# Designing a Minibinder Against an Archaeal Riboflavin Kinase

## The target and its site

The target was riboflavin kinase from an archaeon, an enzyme that converts riboflavin (vitamin B2) into the cofactor FMN. The chain used here may be only one domain of the protein.

Target sequence: MVGFPSIVQRGLLALSRVGGCQRSDCSSRCAYLSSIHDKSPAMSIPSGCSTCCFAPLQTVMSERLLGRSMRIHGIVSSGLGRAHIFMSQEHYQNQFKTIIGKGAWPGTLNIKVEGESLIQYKKLRVSAGLEEGEGSDIELHRVKGFDRDGVSFGGATAFLATIESKESIHDCAVLIPDLTRHEDVVEVIADVFLRESCSLVDGDMVSIVLE

The site combined several kinds of surface. Helical residues supplied His84, Ile85, Phe86, Ser88 and Gln93, and a loop supplied Trp105 and Pro106. Strands carried Arg148 and Phe153, while Thr180 and Arg181 lay on another loop. A binder therefore faced greasy and aromatic patches bordered by polar and charged groups.

The binder was a 74-residue minibinder, a small protein built of helices and loops.

Starting design: MTIKEAILEAIEKEPELKEDYEEILKEHDKFDQEKVEKDTQKYIDHGFSKVSALQIWLAQNGVPLPNSFIVYWN

This is the structural model for those sequences.
Amino acid sequence: MVGFPSIVQRGLLALSRVGGCQRSDCSSRCAYLSSIHDKSPAMSIPSGCSTCCFAPLQTVMSERLLGRSMRIHGIVSSGLGRAHIFMSQEHYQNQFKTIIGKGAWPGTLNIKVEGESLIQYKKLRVSAGLEEGEGSDIELHRVKGFDRDGVSFGGATAFLATIESKESIHDCAVLIPDLTRHEDVVEVIADVFLRESCSLVDGDMVSIVLE
Amino acid sequence: MTIKEAILEAIEKEPELKEDYEEILKEHDKFDQEKVEKDTQKYIDHGFSKVSALQIWLAQNGVPLPNSFIVYWN
């Protein structure tokens, strides 16, 4: 895929050909880019060949991190008040015990997102099957729905995460129901009432870290 | 206001769900009322309405909620 930026966009892969290296088989791991860690203005260019044999540590780590890491910032908001009905069902709670290791508090914390955080959240929505577009490499866990009395009840997609505020950090999951009406509100579940455990009120800023 | 009174008020607000609210009221009446009030208090203390606290409690105690309540996720 020459020319399109799958290898260029994030954490520039080692481009080994600044000035000195002429090897046609030279890996893009050329050590020129390893100078990212101790770069000096005068030293970034002249010794191309002496650096051809390195993978740039930052580039390798960036690909690994970018493939499995996402940070979303948002504002605590109030919801419509019906999440507890869905969350309290034994069918879903049994699956939450598997996914997050324990039962979930029967409610969600709602986080309003915008800007870049909304763009990142939409990648999770794509992975959950709600939108078309570029998805995410973040590991997902399916929560199966169920059928009762001829009616189908939807599933959801969960992404393990950590919620961070100025006062606390707590393990959690982002939950995206198949039938959600939210487009810019991230629903967060945990084993505890997060508003109390993290001392959160509407308007507070939080970060959600997915890996 | 009692949990029963809260359910009756919910019926007035959502008359299309009257039968579903009456079903959970029947289930509520099968349990010891002092126990239900005591056990739901933690949800009420965390901002759930009395009706919502009952719905959570019933599900935790093996009573499936009527389908109409489950159709929409927030």
């Amino acid at each position: 895929m020459v020319g399109f930026p799958s290898i260029v966009q994030r954490g520039l892969l080692a481009l080994s050909r600044v000035g000195g290296c002429q090897r046609s088989d030279c890996s893009s791991r050329c050590a020129y880019l390893s100078s990212i860690h101790d770069k000096s203005p005068a030293m970034s260019i002249p010794s191309g060949c002496s650096t051809c044999c390195f993978a740039p540590l930052q580039t390798v780590m960036s690909e690994r991190l970018l493939g499995r890491s996402m940070r979303i910032h948002g504002i605590v908001s109030s919801g419509l008040g019906r999440a507890h009905i869905f969350m309290s069902q034994e069918h879903y709670q049994n699956q939450f015990k598997t996914i997050i290791g324990k039962g979930a508090w029967p409610g969600t914390l709602n986080i309003k997102v915008e800007g870049e955080s909304l763009i990142q959240y939409k990648k999770l929505r794509v992975s959950a099957g709600l939108e078309e577009g570029e998805g995410s490499d973040i590991e997902l866990h399916r929560v199966k729905g169920f059928d009762r009395d001829g009616v189908s009840f939807g599933g959801a997609t969960a992404f393990l995460a950590t919620i961070e505020s100025k006062e606390s950090i707590h393990d959690c999951a982002v939950l995206i129901p198949d039938l959600t009406r939210h487009e810019d509100v991230v629903e967060v579940i945990a084993d505890v009432f997060l508003r109390e455990s993290c001392s959160l009120v509407d308007g507070d800023m939080v970060s959600i870290v997915l890996e | 206001m009692t949990i029963k009174e809260a359910i009756l008020e919910a019926i007035e607000k959502e008359p299309e769900l009257k039968e579903d609210y009456e079903e959970i009221l029947k289930e509520h009446d099968k349990f010891d009322q002092e126990k239900v009030e005591k056990d739901t208090q933690k949800y009420i203390d965390h901002g759930f309405s009395k009706v919502s606290a009952l719905q959570i409690w019933l599900a935790q105690n093996g009573v499936p909620l009527p389908n109409s309540f489950i159709v929409y996720w927030n």

Every structure and every change in binding described here was computed by a prediction model, so each is a reasonable estimate and not a laboratory result. Each candidate was compared with the baseline, meaning the best design found up to that point.

## Q55E

The first candidate changed Gln55, on the binder's fourth helix, to glutamate. If Q55E is made, binding to the target is predicted to be comparable, so the starting design remained the baseline.

The swap replaced a neutral side chain with a negatively charged one of similar size. The model could not place either version on the target with confidence, so there were no reliable contacts with which to explain the result.

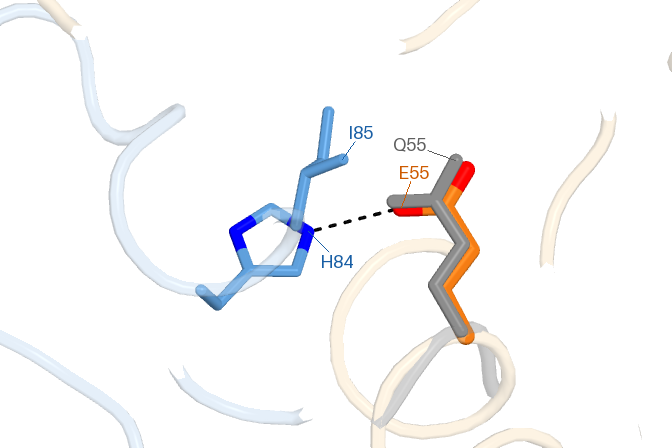
Close-up of Q55E, with the old side chain in gray, the new one in orange, and target residues His84 and Ile85 in blue. The close-ups each come from a single predicted structure, whose polar contacts are dashed; some don't hold up in repeat predictions, and the text doesn't count them.

## I70L

This candidate changed Ile70, in the binder's C-terminal loop, to leucine. It was through I70L that the binder was modified, and its predicted affinity for the target rose. The swap was carried forward into a new baseline.

The starting design had no trustworthy pose, so the old contacts of Ile70 were unknown. In the new model, Leu70 lay against the target's Ile85, Phe86 and Phe153, a hydrophobic group that suits a hydrophobic side chain. Isoleucine is equally greasy, however, so the difference probably lay in the shape of the side chain.

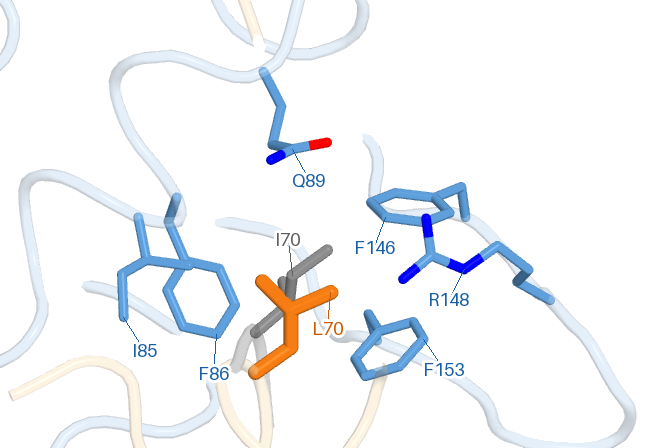
Close-up of I70L, with target residues including Ile85, Phe86 and Phe153.

## F48Y and A59M

Two swaps were made together: Phe48, in a loop, became tyrosine, and Ala59, on the fourth helix, became methionine. F48Y with A59M left the binder's predicted hold on the target looser than the baseline's, and neither swap was kept.

In the baseline, Phe48 had rested on the target's His84 and Trp105, and Ala59 on Ser88. The new pair gave no dependable pose. Tyrosine added a polar hydroxyl and methionine added bulk, and either may have disturbed the fit. Because the swaps were tested together, the blame cannot be divided.

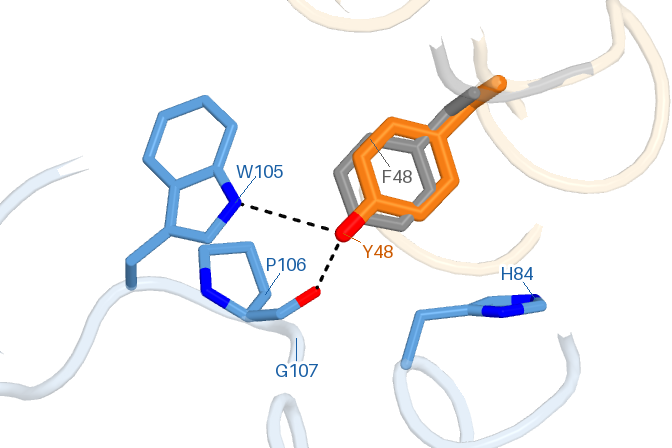
Close-up of F48Y, with target residues including His84 and Trp105.

## Q60F

Gln60, near the end of the fourth helix, was changed to phenylalanine. The Q60F variant was predicted to engage the target more strongly than the baseline did, and it became the new baseline.

Gln60 had made no lasting contact with the target. Phe60 packed against Ser88, Gln93 and Pro106, and Asn74 of the binder also came to rest on the target's Leu80. The likely reason is that a large aromatic ring covered surface that glutamine had left unused.

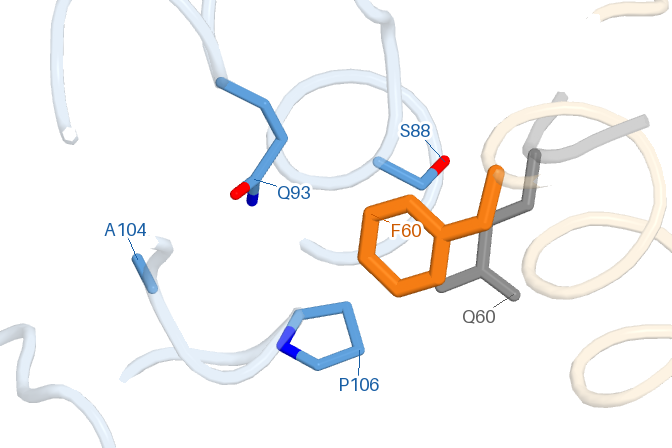
Close-up of Q60F, with target residues including Ser88, Gln93 and Pro106.

## S52A and L65A

This candidate also carried two swaps, each to alanine: Ser52 on the fourth helix and Leu65 in the loop that follows it. If S52A and L65A are made together, binding to the target is predicted to be better. Both were carried forward.

Ser52 had packed on His84 and hydrogen-bonded to it; Ala52 kept only the packing. Leu65 had packed on Ile85, and Ala65 gave that up. The backbone of residue 65 kept its hydrogen bond to Arg148, however, and gained one to Gln89.

Other parts of the binder shifted too. Ala59 reached Gln89, Trp73 paired backbone to backbone with Ala83, and Asn74 hydrogen-bonded to Thr180. In exchange, His46 no longer packed on Glu196, nor Asn74 on Leu80. The smaller side chains may have let the binder settle closer, but the separate contribution of each swap is unknown.

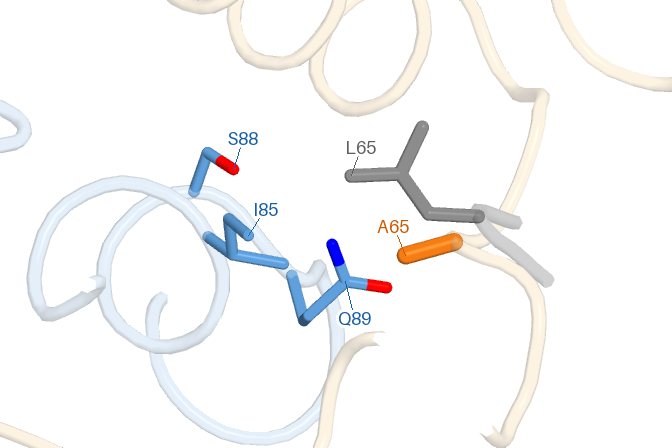
Close-up of L65A, with target residues Ile85, Ser88 and Gln89.

## I56G

Ile56, on the fourth helix, was changed to glycine. It was through I56G that the binder was modified, and its predicted affinity for the target fell drastically. The baseline stood.

Ile56 had packed against His84, Ser88 and Pro106. Glycine has no side chain to fill that space, and the model found no reliable pose for the variant. Losing a hydrophobic side chain at this spot probably accounts for much of the damage.

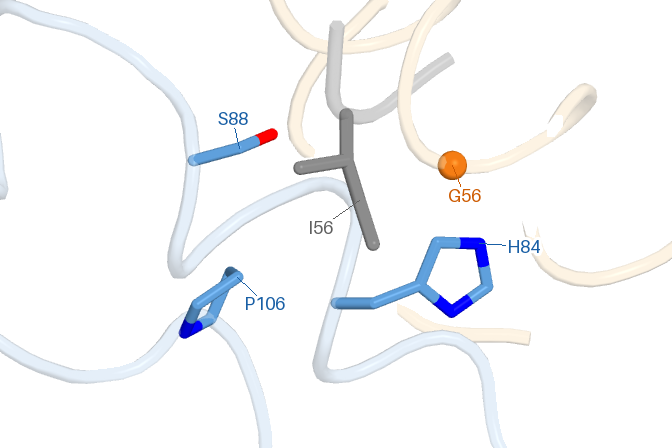
Close-up of I56G, with the variant laid onto the earlier design's pose and target residues His84, Ser88 and Pro106 shown.

## N67Y

Asn67, in the C-terminal loop, was changed to tyrosine. N67Y left the binder's predicted hold on the target looser than the baseline's, and it was set aside.

Asn67 had hydrogen-bonded to both the backbone and the side chain of Arg148 while packing on Phe153. Tyr67 packed on Arg148, Asp149 and Phe153 and hydrogen-bonded to Asp149, but the bonds to Arg148 were gone. Nearby, Leu70 lost its packing on Ile85 and Gln89. The larger side chain probably cost more in its surroundings than it gained itself.

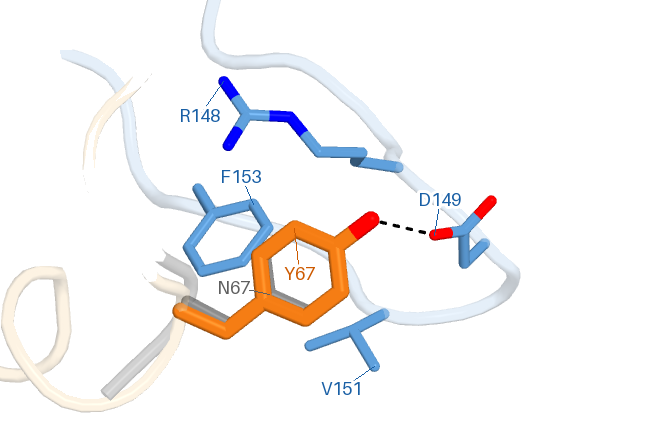
Close-up of N67Y, with target residues including Arg148, Asp149 and Phe153.

## H46S

His46, on the third helix, was changed to serine. The H46S variant was predicted to engage the target far less strongly than the baseline did, so histidine stayed.

His46 had packed on Trp105 and Phe193 and hydrogen-bonded to Glu196. Ser46 kept only the packing on Trp105. Farther away, the backbone bond from residue 65 to Gln89, the pairing of Trp73 with Ala83 and the bond from Asn74 to Thr180 also disappeared. Serine was probably too small to replace what histidine had supplied.

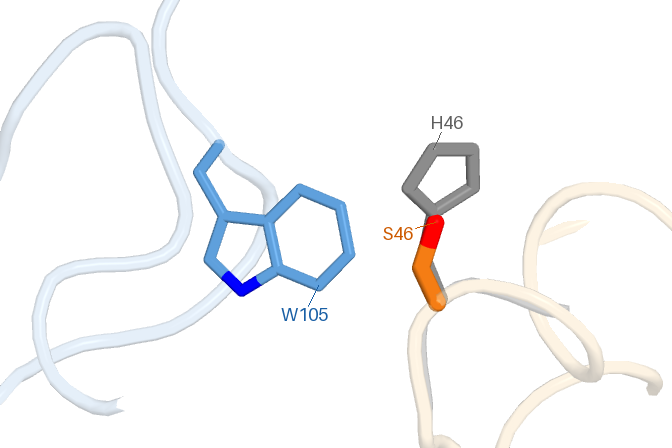
Close-up of H46S, with the old binder laid onto the new pose and target residue Trp105 shown.

## V71T

Val71, in the C-terminal loop, was changed to threonine, a side chain of similar size but greater polarity. If V71T is made, binding to the target is predicted to be comparable. The baseline was left unchanged.

Val71 had only grazed Phe86 and Leu179, and Thr71 only grazed Phe86. With so little contact in either version, the side chain here probably mattered little.

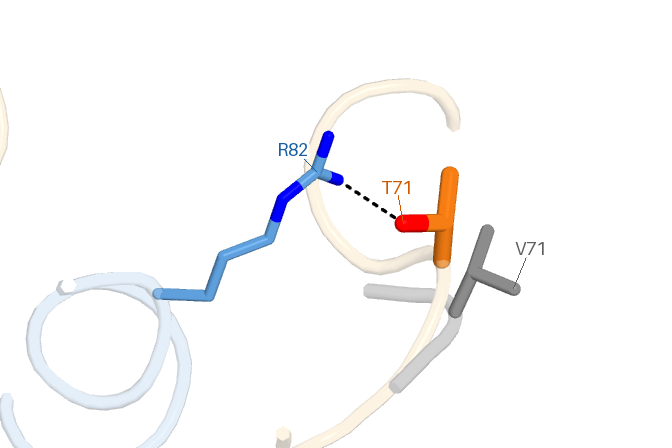
Close-up of V71T, with target residue Arg82.

## N67L

Position 67 was tested again, this time with leucine in place of asparagine. It was through N67L that the binder was modified, and its predicted affinity for the target fell. Asparagine was retained.

Leu67 packed on Arg148, Asp149 and Phe153, but it could not replace the side-chain hydrogen bonds to Arg148. Leu70 again lost Ile85 and Gln89, just as it had with tyrosine. Both replacements were bulkier than asparagine and both lost its bonds to Arg148, so either feature could explain the shared decline.

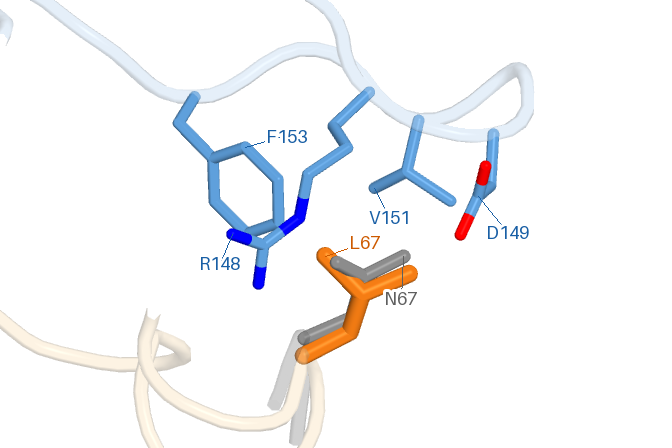
Close-up of N67L, with target residues including Arg148, Asp149 and Phe153.

## Y72E

Tyr72, in the C-terminal loop, was changed to glutamate. Y72E left the binder's predicted hold on the target about as it was, and the swap was not carried forward.

Tyr72 had packed on Arg181; Glu72 formed a salt bridge with the same residue, a natural match of opposite charges. Trp73 also gained packing on Met87. Against that, Gln55 lost its hydrogen bond to His84, and the backbone of Asn74 lost one to Arg181. These gains and losses may roughly have cancelled.

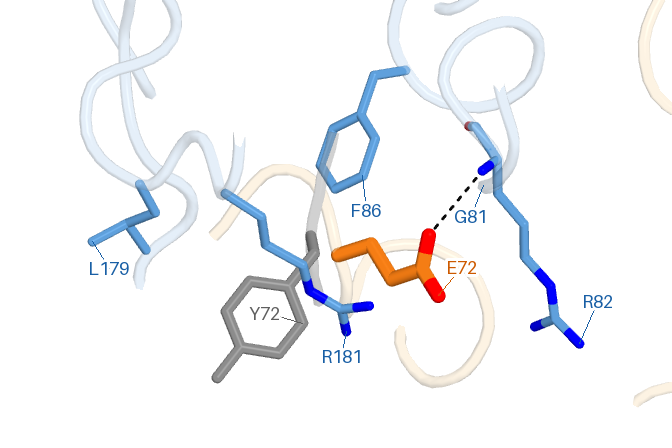
Close-up of Y72E, with target residues including Arg181.

## F69R

Phe69, in the same loop, was changed to arginine. The F69R variant was predicted to engage the target far less strongly than the baseline did, and the baseline stood.

Phe69 had packed on Ile85. The variant had no dependable pose, probably because a long, positively charged side chain is a poor partner for a hydrophobic one.

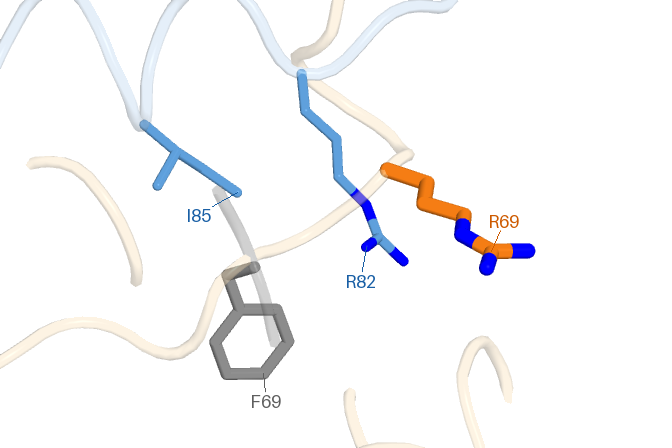
Close-up of F69R, with the variant laid onto the earlier design's pose and target residues Arg82 and Ile85 shown.

## Y43R

Tyr43, on the third helix, was changed to arginine. If Y43R is made, binding to the target is predicted to be much poorer. Tyrosine was kept.

Tyr43 had packed its aromatic ring on Trp105 and Pro106. With arginine there, the model gave no trustworthy pose. The loss of that ring from an aromatic, hydrophobic patch is the likeliest cause.

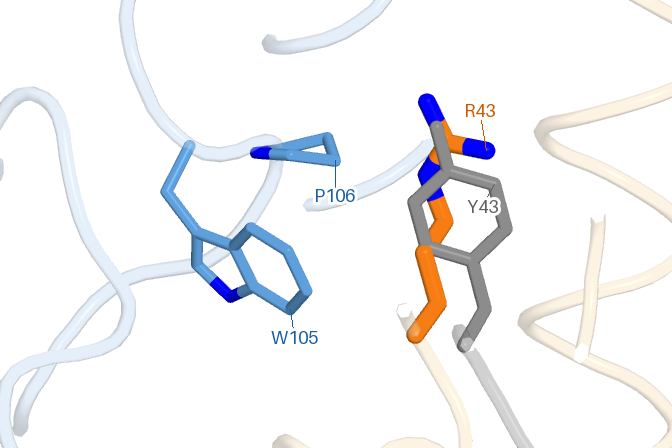
Close-up of Y43R, with the variant laid onto the earlier design's pose and target residues Trp105 and Pro106 shown.

## I56F

Ile56 was tested again, now as phenylalanine. It was through I56F that the binder was modified, and its predicted affinity for the target fell sharply. Isoleucine stayed in the baseline.

The swap kept the hydrophobic character and added size, yet the model could not settle the variant against His84, Ser88 and Pro106. Since glycine had also failed in the predictions, the space probably suits a side chain of intermediate size.

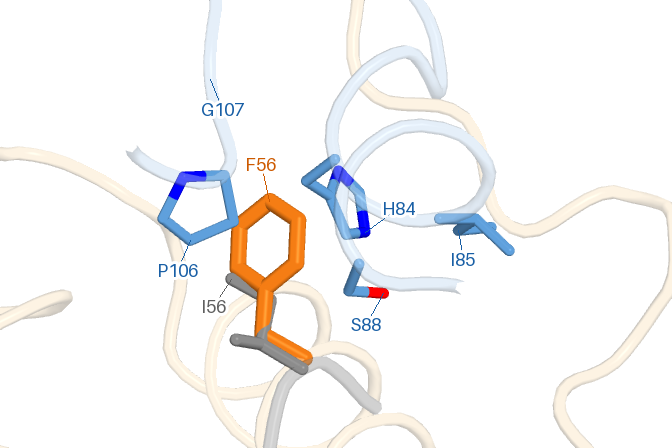
Close-up of I56F, with the variant laid onto the earlier design's pose and target residues including His84, Ser88 and Pro106 shown.

## F69I and N74Q

Two loop swaps were combined: Phe69 became isoleucine, and Asn74, the last residue, became glutamine. F69I with N74Q left the binder's predicted hold on the target about as it was, and neither was carried forward.

Ile69 still packed on Ile85. The end of the chain changed more. Asn74 had bonded to Thr180, Arg181 and Glu187, whereas Gln74 packed on Phe86, Phe153 and Leu179 and hydrogen-bonded to the backbone of Gly154. Trp73 lost its pairing with Ala83. New contacts probably made up for old ones, though the effect of each swap alone remains unknown.

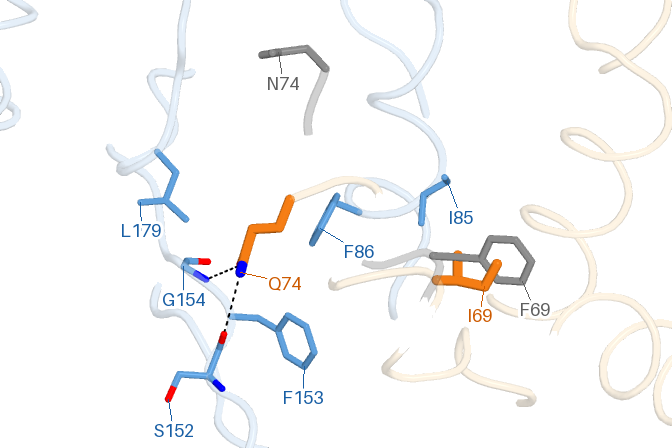
Close-up of N74Q and F69I, with the old binder laid onto the new pose and target residues including Ile85, Phe86 and Gly154 shown.

## L70I

Leu70 was changed back to isoleucine, now within the improved baseline. The L70I variant was predicted to engage the target less strongly than the baseline did, so leucine remained.

Ile70 still packed on Ile85, Gln89 and Phe153 but lost Phe86. Ala59 also lost Gln89, Tyr72 lost Arg181, and Trp73 lost its pairing with Ala83. The two side chains differ only in branching, so shape again seems the likely reason.

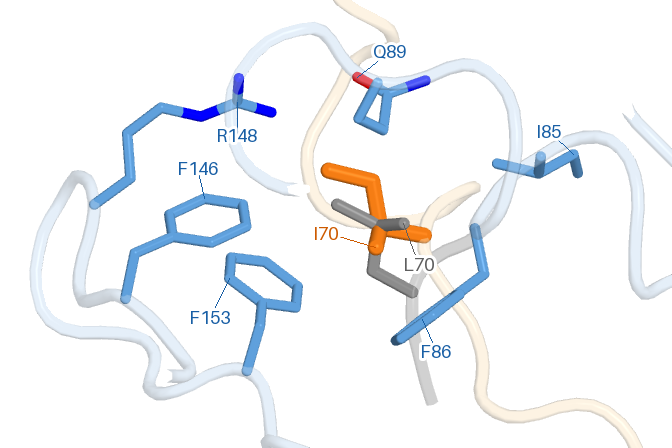
Close-up of L70I, with target residues including Ile85, Phe86, Gln89 and Phe153.

## A52R

Ala52, on the fourth helix, was changed to arginine. If A52R is made, binding to the target is predicted to be much poorer, and alanine stayed.

Ala52 had packed closely on His84. Arginine, long and positively charged, gave no reliable pose, probably because it did not fit where a small side chain had.

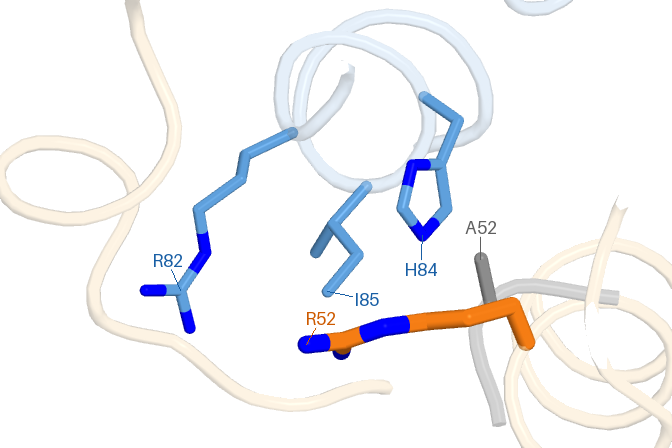
Close-up of A52R, with target residues Arg82, His84 and Ile85.

## The final design

The best design overall carried I70L, Q60F, S52A and L65A. It was predicted to bind far better than the starting design, with a confidently modelled interface.

Final design: MTIKEAILEAIEKEPELKEDYEEILKEHDKFDQEKVEKDTQKYIDHGFSKVAALQIWLAFNGVPAPNSFLVYWN

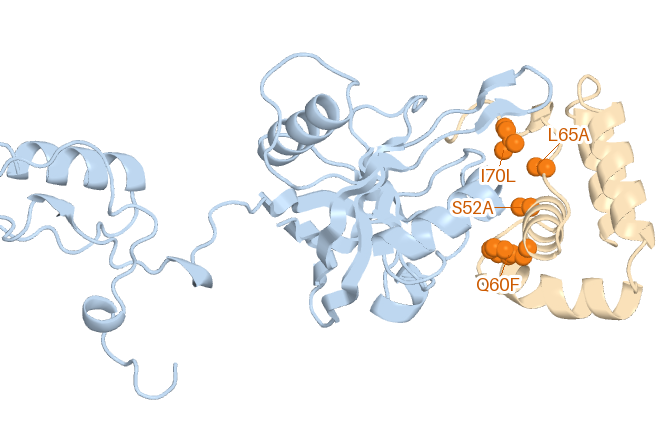
The whole final complex, with the target in pale blue, the binder in pale orange, and the side chains that differ from the start as orange spheres.

## What this target wants from a binder

The predictions favored a hydrophobic core with polar contacts around it. On the fourth helix, position 56 called for isoleucine, since both glycine and phenylalanine did badly. Position 60 favored phenylalanine over glutamine. Position 52 favored a small residue beside His84 and did not tolerate arginine.

On the third helix, Tyr43 supplied an aromatic ring for Trp105 and Pro106, and His46 joined packing with a hydrogen bond to Glu196. Arginine at 43 and serine at 46 were both predicted to be costly.

In the C-terminal loop, leucine suited position 70 better than isoleucine in both comparisons. Asparagine suited position 67, where it bonded to Arg148. Position 69 needed a hydrophobic residue; isoleucine appeared acceptable, though it was tested only alongside N74Q. Positions 71 and 72 were more forgiving. Trp73, never varied, packed on Phe86, Tyr92, Leu175 and Pro177 and is best left alone.

Some lessons remain open. Alanine at 65 was tested only with S52A, and F48Y only with A59M. The predictions favor keeping the buried contacts well fitted, matching Arg148 and Glu196 with polar partners, and avoiding arginine where the binder meets His84, Ile85 or Trp105.